# Lab notebook: a nanobody against a bacterial helix-turn-helix protein

The target is a helix-turn-helix domain protein from Eubacteriales, and the sequence used may be one domain of it. Helix-turn-helix folds are best known for binding DNA.

Target sequence: MKIKQDKRRFDFHDIGLAIKRAREASGMTQEQLAYIVDRAPRTIMYNENDGQHPSLNTFYQMVTMFDISVDQYFYPSKNKGTIP

The binder is a nanobody of 119 residues, numbered sequentially rather than by an antibody scheme.

Starting nanobody sequence: QVQLQESGGGLVQAGGSLRLSCAASGTVSPARYEGWYRQAPGKQREWVAGIFSYGMLGYADFVKGRFTISRDNAKNTVFLQMNSLKPEDTAVYYCNRIAKSGWDTPPPWGKGTQVTVSS

The site is largely greasy. Target residues Ala22, Ala25, Met28, Ile36, Met65 and Phe66 offer hydrophobic surface, while Ser26, Gln32, Tyr35, Thr64 and Asp67 add polar groups, with Asp67 carrying a negative charge. In the starting model, binder Phe52 sits against Met28, Met65 and Phe66, and Trp103 covers Ala22, Ala25, Ser26 and Phe66. Arg32 forms a salt bridge with Asp67.

Structures and outcomes alike, whether gains, losses or no change, are computed estimates, not measurements. Each round mutates the running best, and a mutation is kept only if the complex is predicted to improve.

## Round 1

The mutation is Ala31 to Pro, in CDR1. It is predicted to leave the stability of the complex about the same, so the running best stays as it is. Ala31 has no steady contact with the target, and neither does Pro31. With nothing at the interface gained or lost, a neutral result is unsurprising.

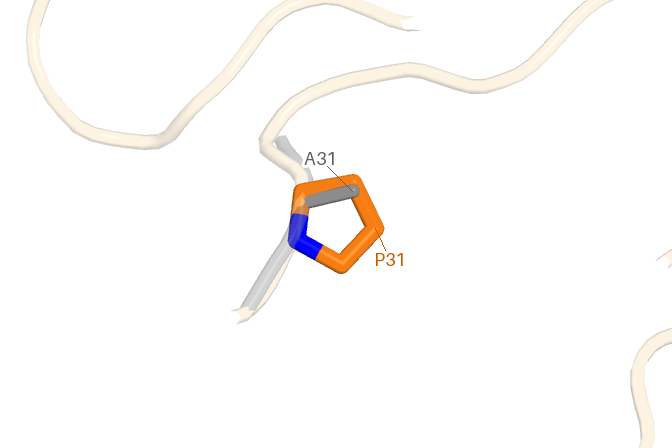
Close-up of Ala31 to Pro, with the old side chain gray and the new one orange; target residues would be blue, but none is close enough to be drawn. These views use one predicted model apiece and draw its polar contacts as dashes; only those that persist from model to model count as bonds in the text.

## Round 2

Two mutations come together: Tyr33 to Leu in CDR1 and Phe52 to Ser in CDR2. The pair is predicted to destabilize the complex strongly, and the running best is unchanged. Before, Tyr33 rests on target Ser26, and Phe52 fills the space beside Met28, Met65 and Phe66. Afterwards the model gives no reliable placement, so the new contacts can't be read. Losing the large aromatic ring of Phe52 from a greasy patch probably hurts, though the pair leaves the shares unresolved.

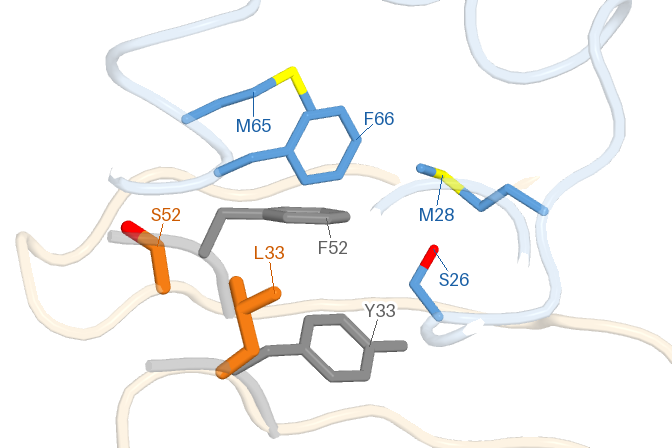
Close-up of Tyr33 to Leu and Phe52 to Ser, laid onto the earlier design's pose, with target residues Ser26, Met28, Met65 and Phe66.

## Round 3

Tyr33 to Glu in CDR1 is paired with Tyr54 to Trp in CDR2. Together they are predicted to be strongly destabilizing, and neither is carried forward. Tyr54 starts out packed against target Thr64 and Asp67, with a hydrogen bond to Asp67; Tyr33 lies on Ser26. The mutant interface can't be modelled with confidence. One likely factor is the negative charge of Glu33, which is unlikely to suit a site that includes Asp67.

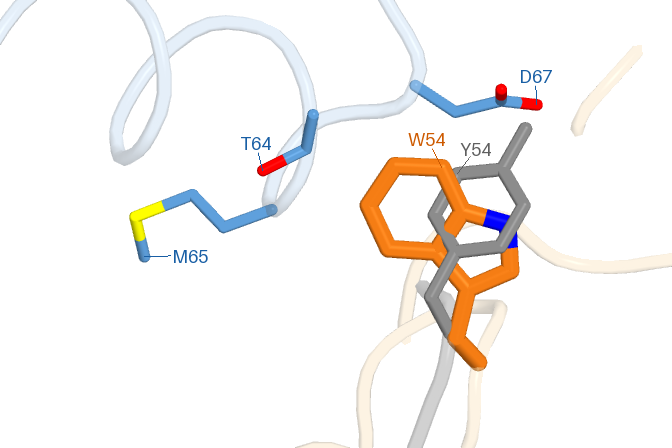
Close-up of Tyr54 to Trp, laid onto the earlier design's pose, with target residues Thr64, Met65 and Asp67.

## Round 4

This round keeps Tyr54 to Trp but combines it with Tyr33 to Ser. A strong loss of stability is predicted again, and the running best stands. As before, no dependable pose emerges. Since Ser33 is uncharged, charge at position 33 can't be the whole story. Both pairs remove the Tyr33 ring and alter Tyr54, so either change, or both, could be responsible.

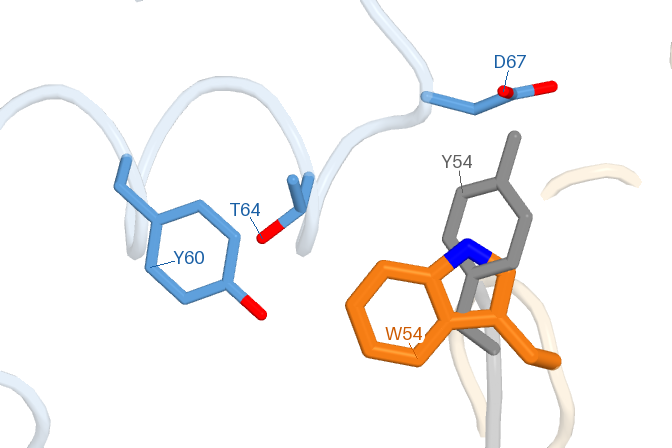
Close-up of Tyr54 to Trp, with target residues Tyr60, Thr64 and Asp67.

## Round 5

The mutations are Arg32 to Tyr in CDR1 and Trp103 to Asp in CDR3. The complex is predicted to be strongly destabilized, and the running best remains. Arg32 had its salt bridge with target Asp67. Trp103 had packed on Ala22, Ala25, Ser26 and Phe66 and hydrogen-bonded to the backbone of Phe66. The model can't place the mutant securely. Swapping a broad aromatic for a small charged group on a hydrophobic surface is a plausible cause, but the lost salt bridge may matter too.

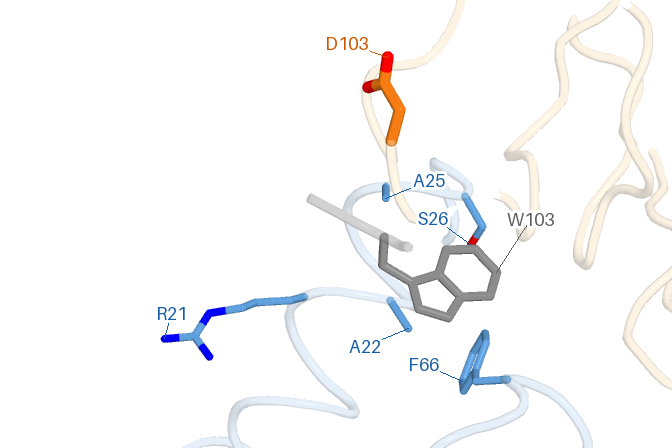
Close-up of Trp103 to Asp, laid onto the earlier design's pose, with target residues Arg21, Ala22, Ala25, Ser26 and Phe66.

## Round 6

A single mutation, Phe52 to Tyr, returns to CDR2. It is predicted to destabilize the complex strongly, and Phe52 stays. The change adds only a hydroxyl group to the ring that sits among target Met28, Met65 and Phe66, yet the model loses its confident arrangement. The likely reading is that this greasy spot has little room for a polar group.

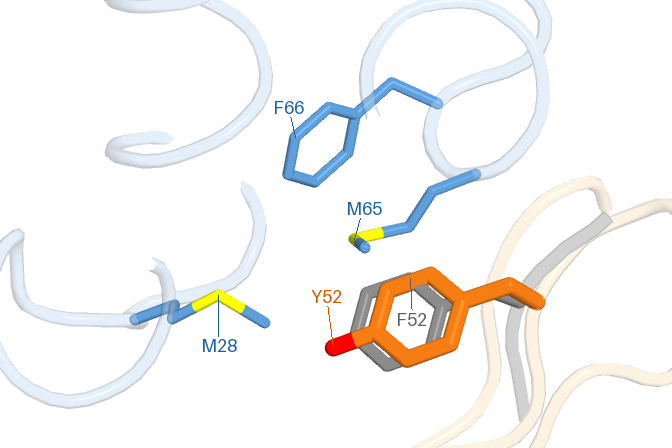
Close-up of Phe52 to Tyr, with target residues Met28, Met65 and Phe66.

## Round 7

Gly58 to Ala in CDR2 is tried with Asp104 to Ser in CDR3. The pair is predicted to stabilize the complex, and both mutations enter the running best. Gly58 is only marginally in touch with target Ile36, whereas Ala58 packs against it. Asp104 gives up a slight contact with Arg21, and Ser104 makes no steady one. Elsewhere, Arg32 gains hydrogen bonds to the backbone of Phe66 and Asp67. The added methyl group on Ile36 is a reasonable source of the gain, though Ser104 can't be ruled out as a contributor.

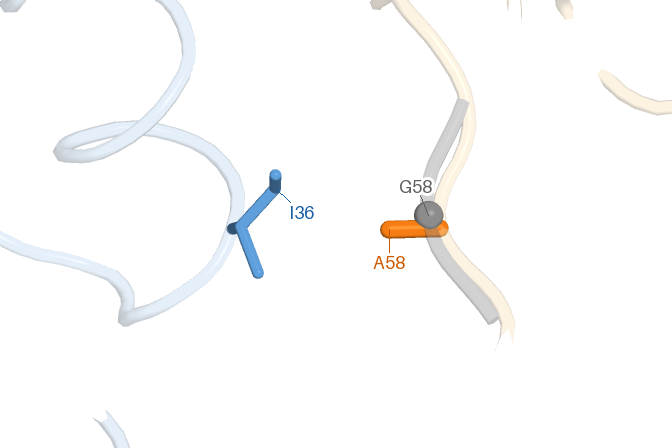
Close-up of Gly58 to Ala, with target residue Ile36.

## Round 8

Ser53 to Ala, in CDR2, is made alone. It is predicted to stabilize the complex further and becomes part of the running best. Ser53 shares a backbone-to-backbone hydrogen bond with target Met65, adds a side-chain hydrogen bond to that residue's backbone, and packs on Asp67. Ala53 keeps the backbone bond and the packing but loses the side-chain bond. Arg32 also loses its two backbone hydrogen bonds, and Tyr54 its packing on Asp67. The contacts alone would suggest a loss, so they don't explain the gain.

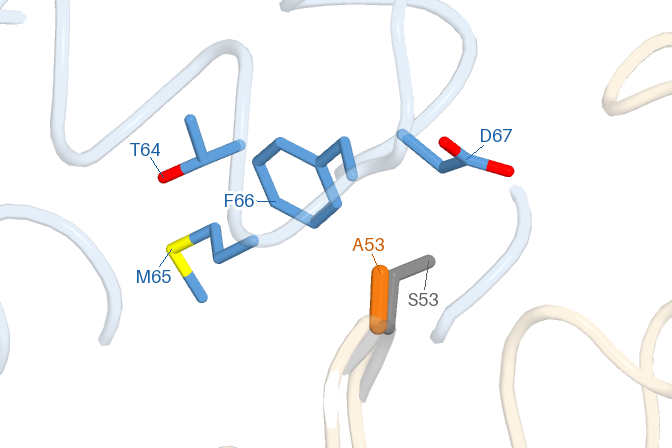
Close-up of Ser53 to Ala, with target residues Thr64, Met65, Phe66 and Asp67.

## Round 9

Met56 to Asn in CDR2 is combined with Ala99 to Pro in CDR3. A strong destabilization is predicted, and both are dropped. Met56 packs on target Met65; Asn56 hardly reaches it. Position 99 has no steady contact before or after. A shorter, polar side chain is probably a poor partner for Met65, but proline's effect on the loop isn't separated out.

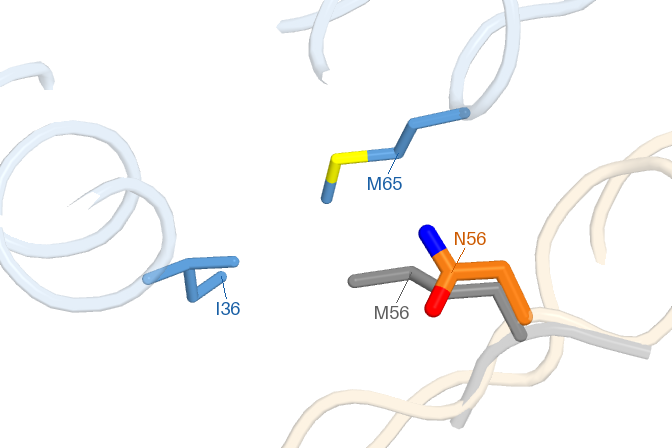
Close-up of Met56 to Asn, with target residues Ile36 and Met65.

## Round 10

Here Ala58 to Pro in CDR2 accompanies Gly102 to Lys in CDR3. The pair is predicted to destabilize the complex, and Ala58 and Gly102 remain. Pro58 still packs on target Ile36, and position 102 has no steady contact either way. Trp47 even gains packing on Gly27, and Phe52 on Ser26. These contacts don't account for the loss.

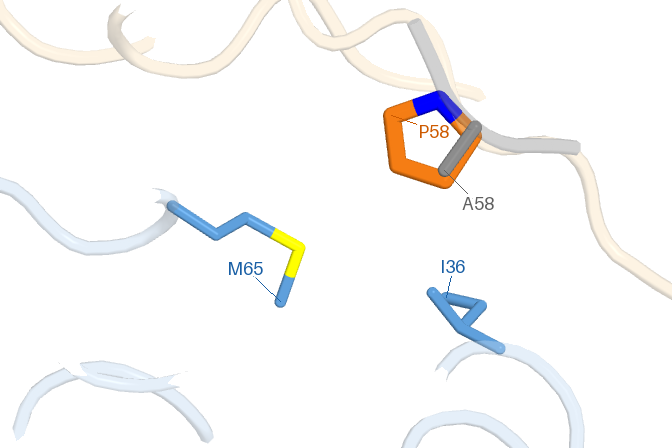
Close-up of Ala58 to Pro, with target residues Ile36 and Met65.

## Round 11

Tyr33 to Ala in CDR1 joins Ala53 to Gly in CDR2. Together they are predicted to destabilize the complex, so the running best holds. Tyr33 had packed on target Ser26 and hydrogen-bonded to its backbone; Ala33 has no steady contact. Gly53 keeps the backbone bond to Met65 but no longer packs on Asp67. Arg32 and Phe52 pick up some packing, while Trp47 loses Ile36 and the hydrogen bonds from Tyr54 to Asp67 and from Asp61 to Tyr35 disappear. Both mutations trim side chains that touch the target, which likely contributes.

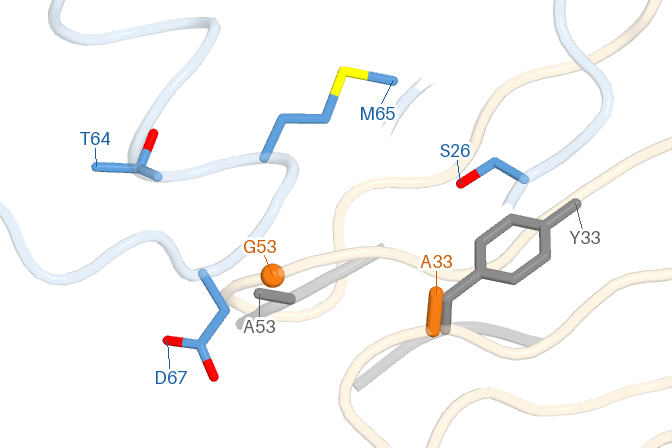
Close-up of Ala53 to Gly and Tyr33 to Ala, with target residues Ser26, Thr64, Met65 and Asp67.

## Round 12

Two CDR2 neighbors change: Phe52 to Met and Ala53 to Arg. The prediction is strong destabilization, and neither is adopted. Phe52 holds its place against target Met28, Met65 and Phe66, while Ala53 packs on Asp67. No trustworthy mutant pose results. Met52 is still hydrophobic but lacks the aromatic ring, and Arg53 is far bulkier than alanine; either could be at fault.

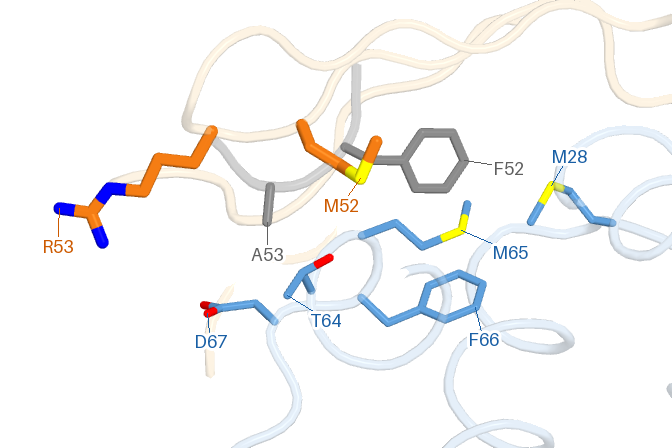
Close-up of Phe52 to Met and Ala53 to Arg, laid onto the earlier design's pose, with target residues Met28, Thr64, Met65, Phe66 and Asp67.

## Round 13

Arg32 to Glu in CDR1 is paired with Phe52 to Pro in CDR2. This too is predicted to be strongly destabilizing, and the running best is kept. In the current model Arg32 only grazes target Phe66 and Asp67, while Phe52 retains its hydrophobic contacts. The mutant can't be placed reliably. Glu32 would bring like charge near Asp67, and Pro52 removes the ring, so both are suspects.

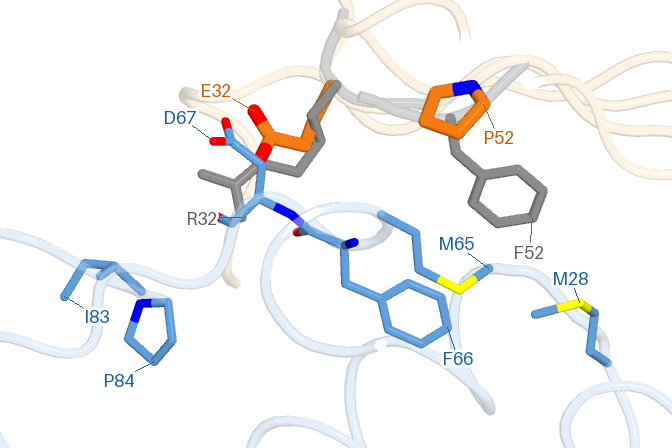
Close-up of Phe52 to Pro and Arg32 to Glu, laid onto the earlier design's pose, with target residues Met28, Met65, Phe66, Asp67, Ile83 and Pro84.

## Round 14

Met56 to Ile in CDR2 comes with Pro107 to Thr in CDR3. The pair is predicted to stabilize the complex, and both are carried forward. Ile56 packs on target Met65 just as Met56 did, and position 107 has no steady contact before or after. Tyr54 regains its packing on Asp67. Isoleucine keeps the hydrophobic character this spot appears to favor, but the contacts don't show which mutation brings the gain.

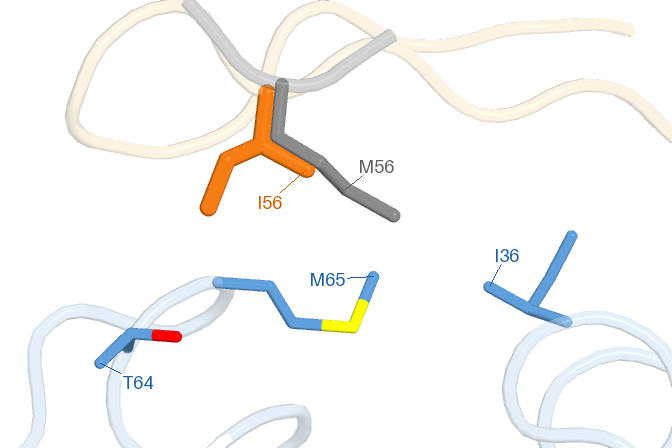
Close-up of Met56 to Ile, with target residues Ile36, Thr64 and Met65.

## Round 15

Phe52 to Trp is tested by itself in CDR2. It is predicted to destabilize the complex strongly, and phenylalanine stays. Tryptophan is aromatic and largely hydrophobic, yet the confident fit against target Met28, Met65 and Phe66 is gone. Its larger size is the likely problem.

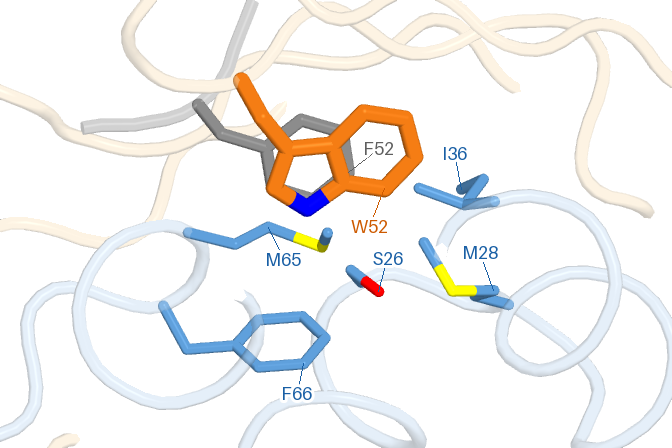
Close-up of Phe52 to Trp, with target residues Ser26, Met28, Ile36, Met65 and Phe66.

## Round 16

Arg32 to His in CDR1 is combined with Tyr54 to Trp in CDR2. The complex is predicted to be strongly destabilized, and the running best is unchanged. His32 replaces the salt bridge to target Asp67 with a hydrogen bond and packing. Trp54 still packs on Thr64 but loses both its packing on Asp67 and its hydrogen bond to it. Trp47 also loses Ile36, and Asp61 loses Tyr35. Weaker polar pairing with Asp67 is a probable factor, shared between the two mutations.

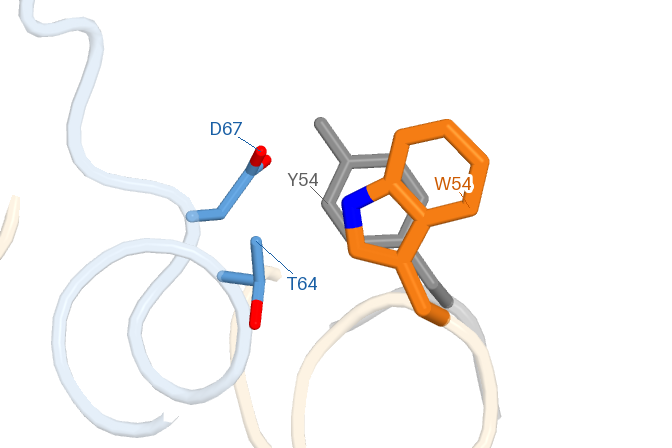
Close-up of Tyr54 to Trp, with target residues Thr64 and Asp67.

## The design after the last round

The overall best is the design from Round 14, carrying Ser53 to Ala, Met56 to Ile, Gly58 to Ala, Asp104 to Ser and Pro107 to Thr. It is predicted to be far more stable in complex than the starting design, with a confidently modelled interface.

Final nanobody sequence: QVQLQESGGGLVQAGGSLRLSCAASGTVSPARYEGWYRQAPGKQREWVAGIFAYGILAYADFVKGRFTISRDNAKNTVFLQMNSLKPEDTAVYYCNRIAKSGWSTPTPWGKGTQVTVSS

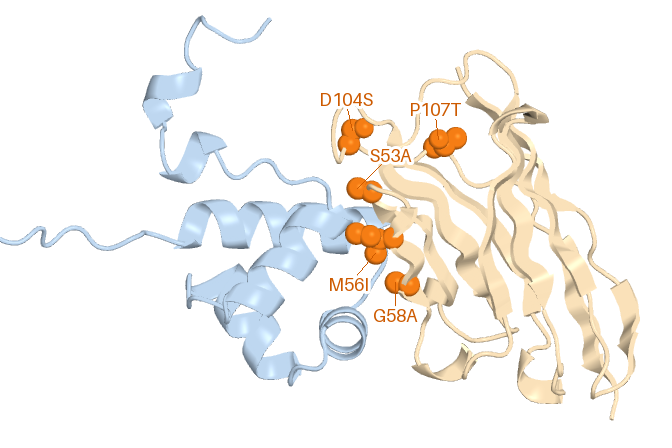
The whole final complex, target pale blue and binder pale orange, with the side chains that differ from the start as orange spheres.

## What this target wants from a binder

The predictions favor an aromatic, hydrophobic core. Position 52 gives the clearest lesson: phenylalanine suits the patch formed by target Met28, Met65 and Phe66, while tyrosine and tryptophan each fail alone. Serine, methionine and proline fail there too, but only in pairs. Trp103 covers the neighboring surface around Ala22, Ala25 and Phe66, and its one replacement, aspartate, fares badly alongside a change at Arg32.

Around Asp67, the predictions favor a positive charge at 32 and tyrosine at 54. Every replacement tried at either position accompanies a loss, always with a second mutation. Tyr33, beside Ser26, is also best kept on present evidence, with the same caveat.

Small or compact side chains suit the rest of CDR2. Alanine at 53 is favored on its own. Alanine at 58 and isoleucine at 56 appear in favorable pairs, so their individual credit is open. Avoid polar asparagine at 56, and treat proline at 58 and arginine or glycine at 53 with caution, since all were tested only in pairs. Tyr37, Trp47, Asp61 and Ile98 also touch the target but were never mutated, so keeping them is the cautious choice, not a tested one.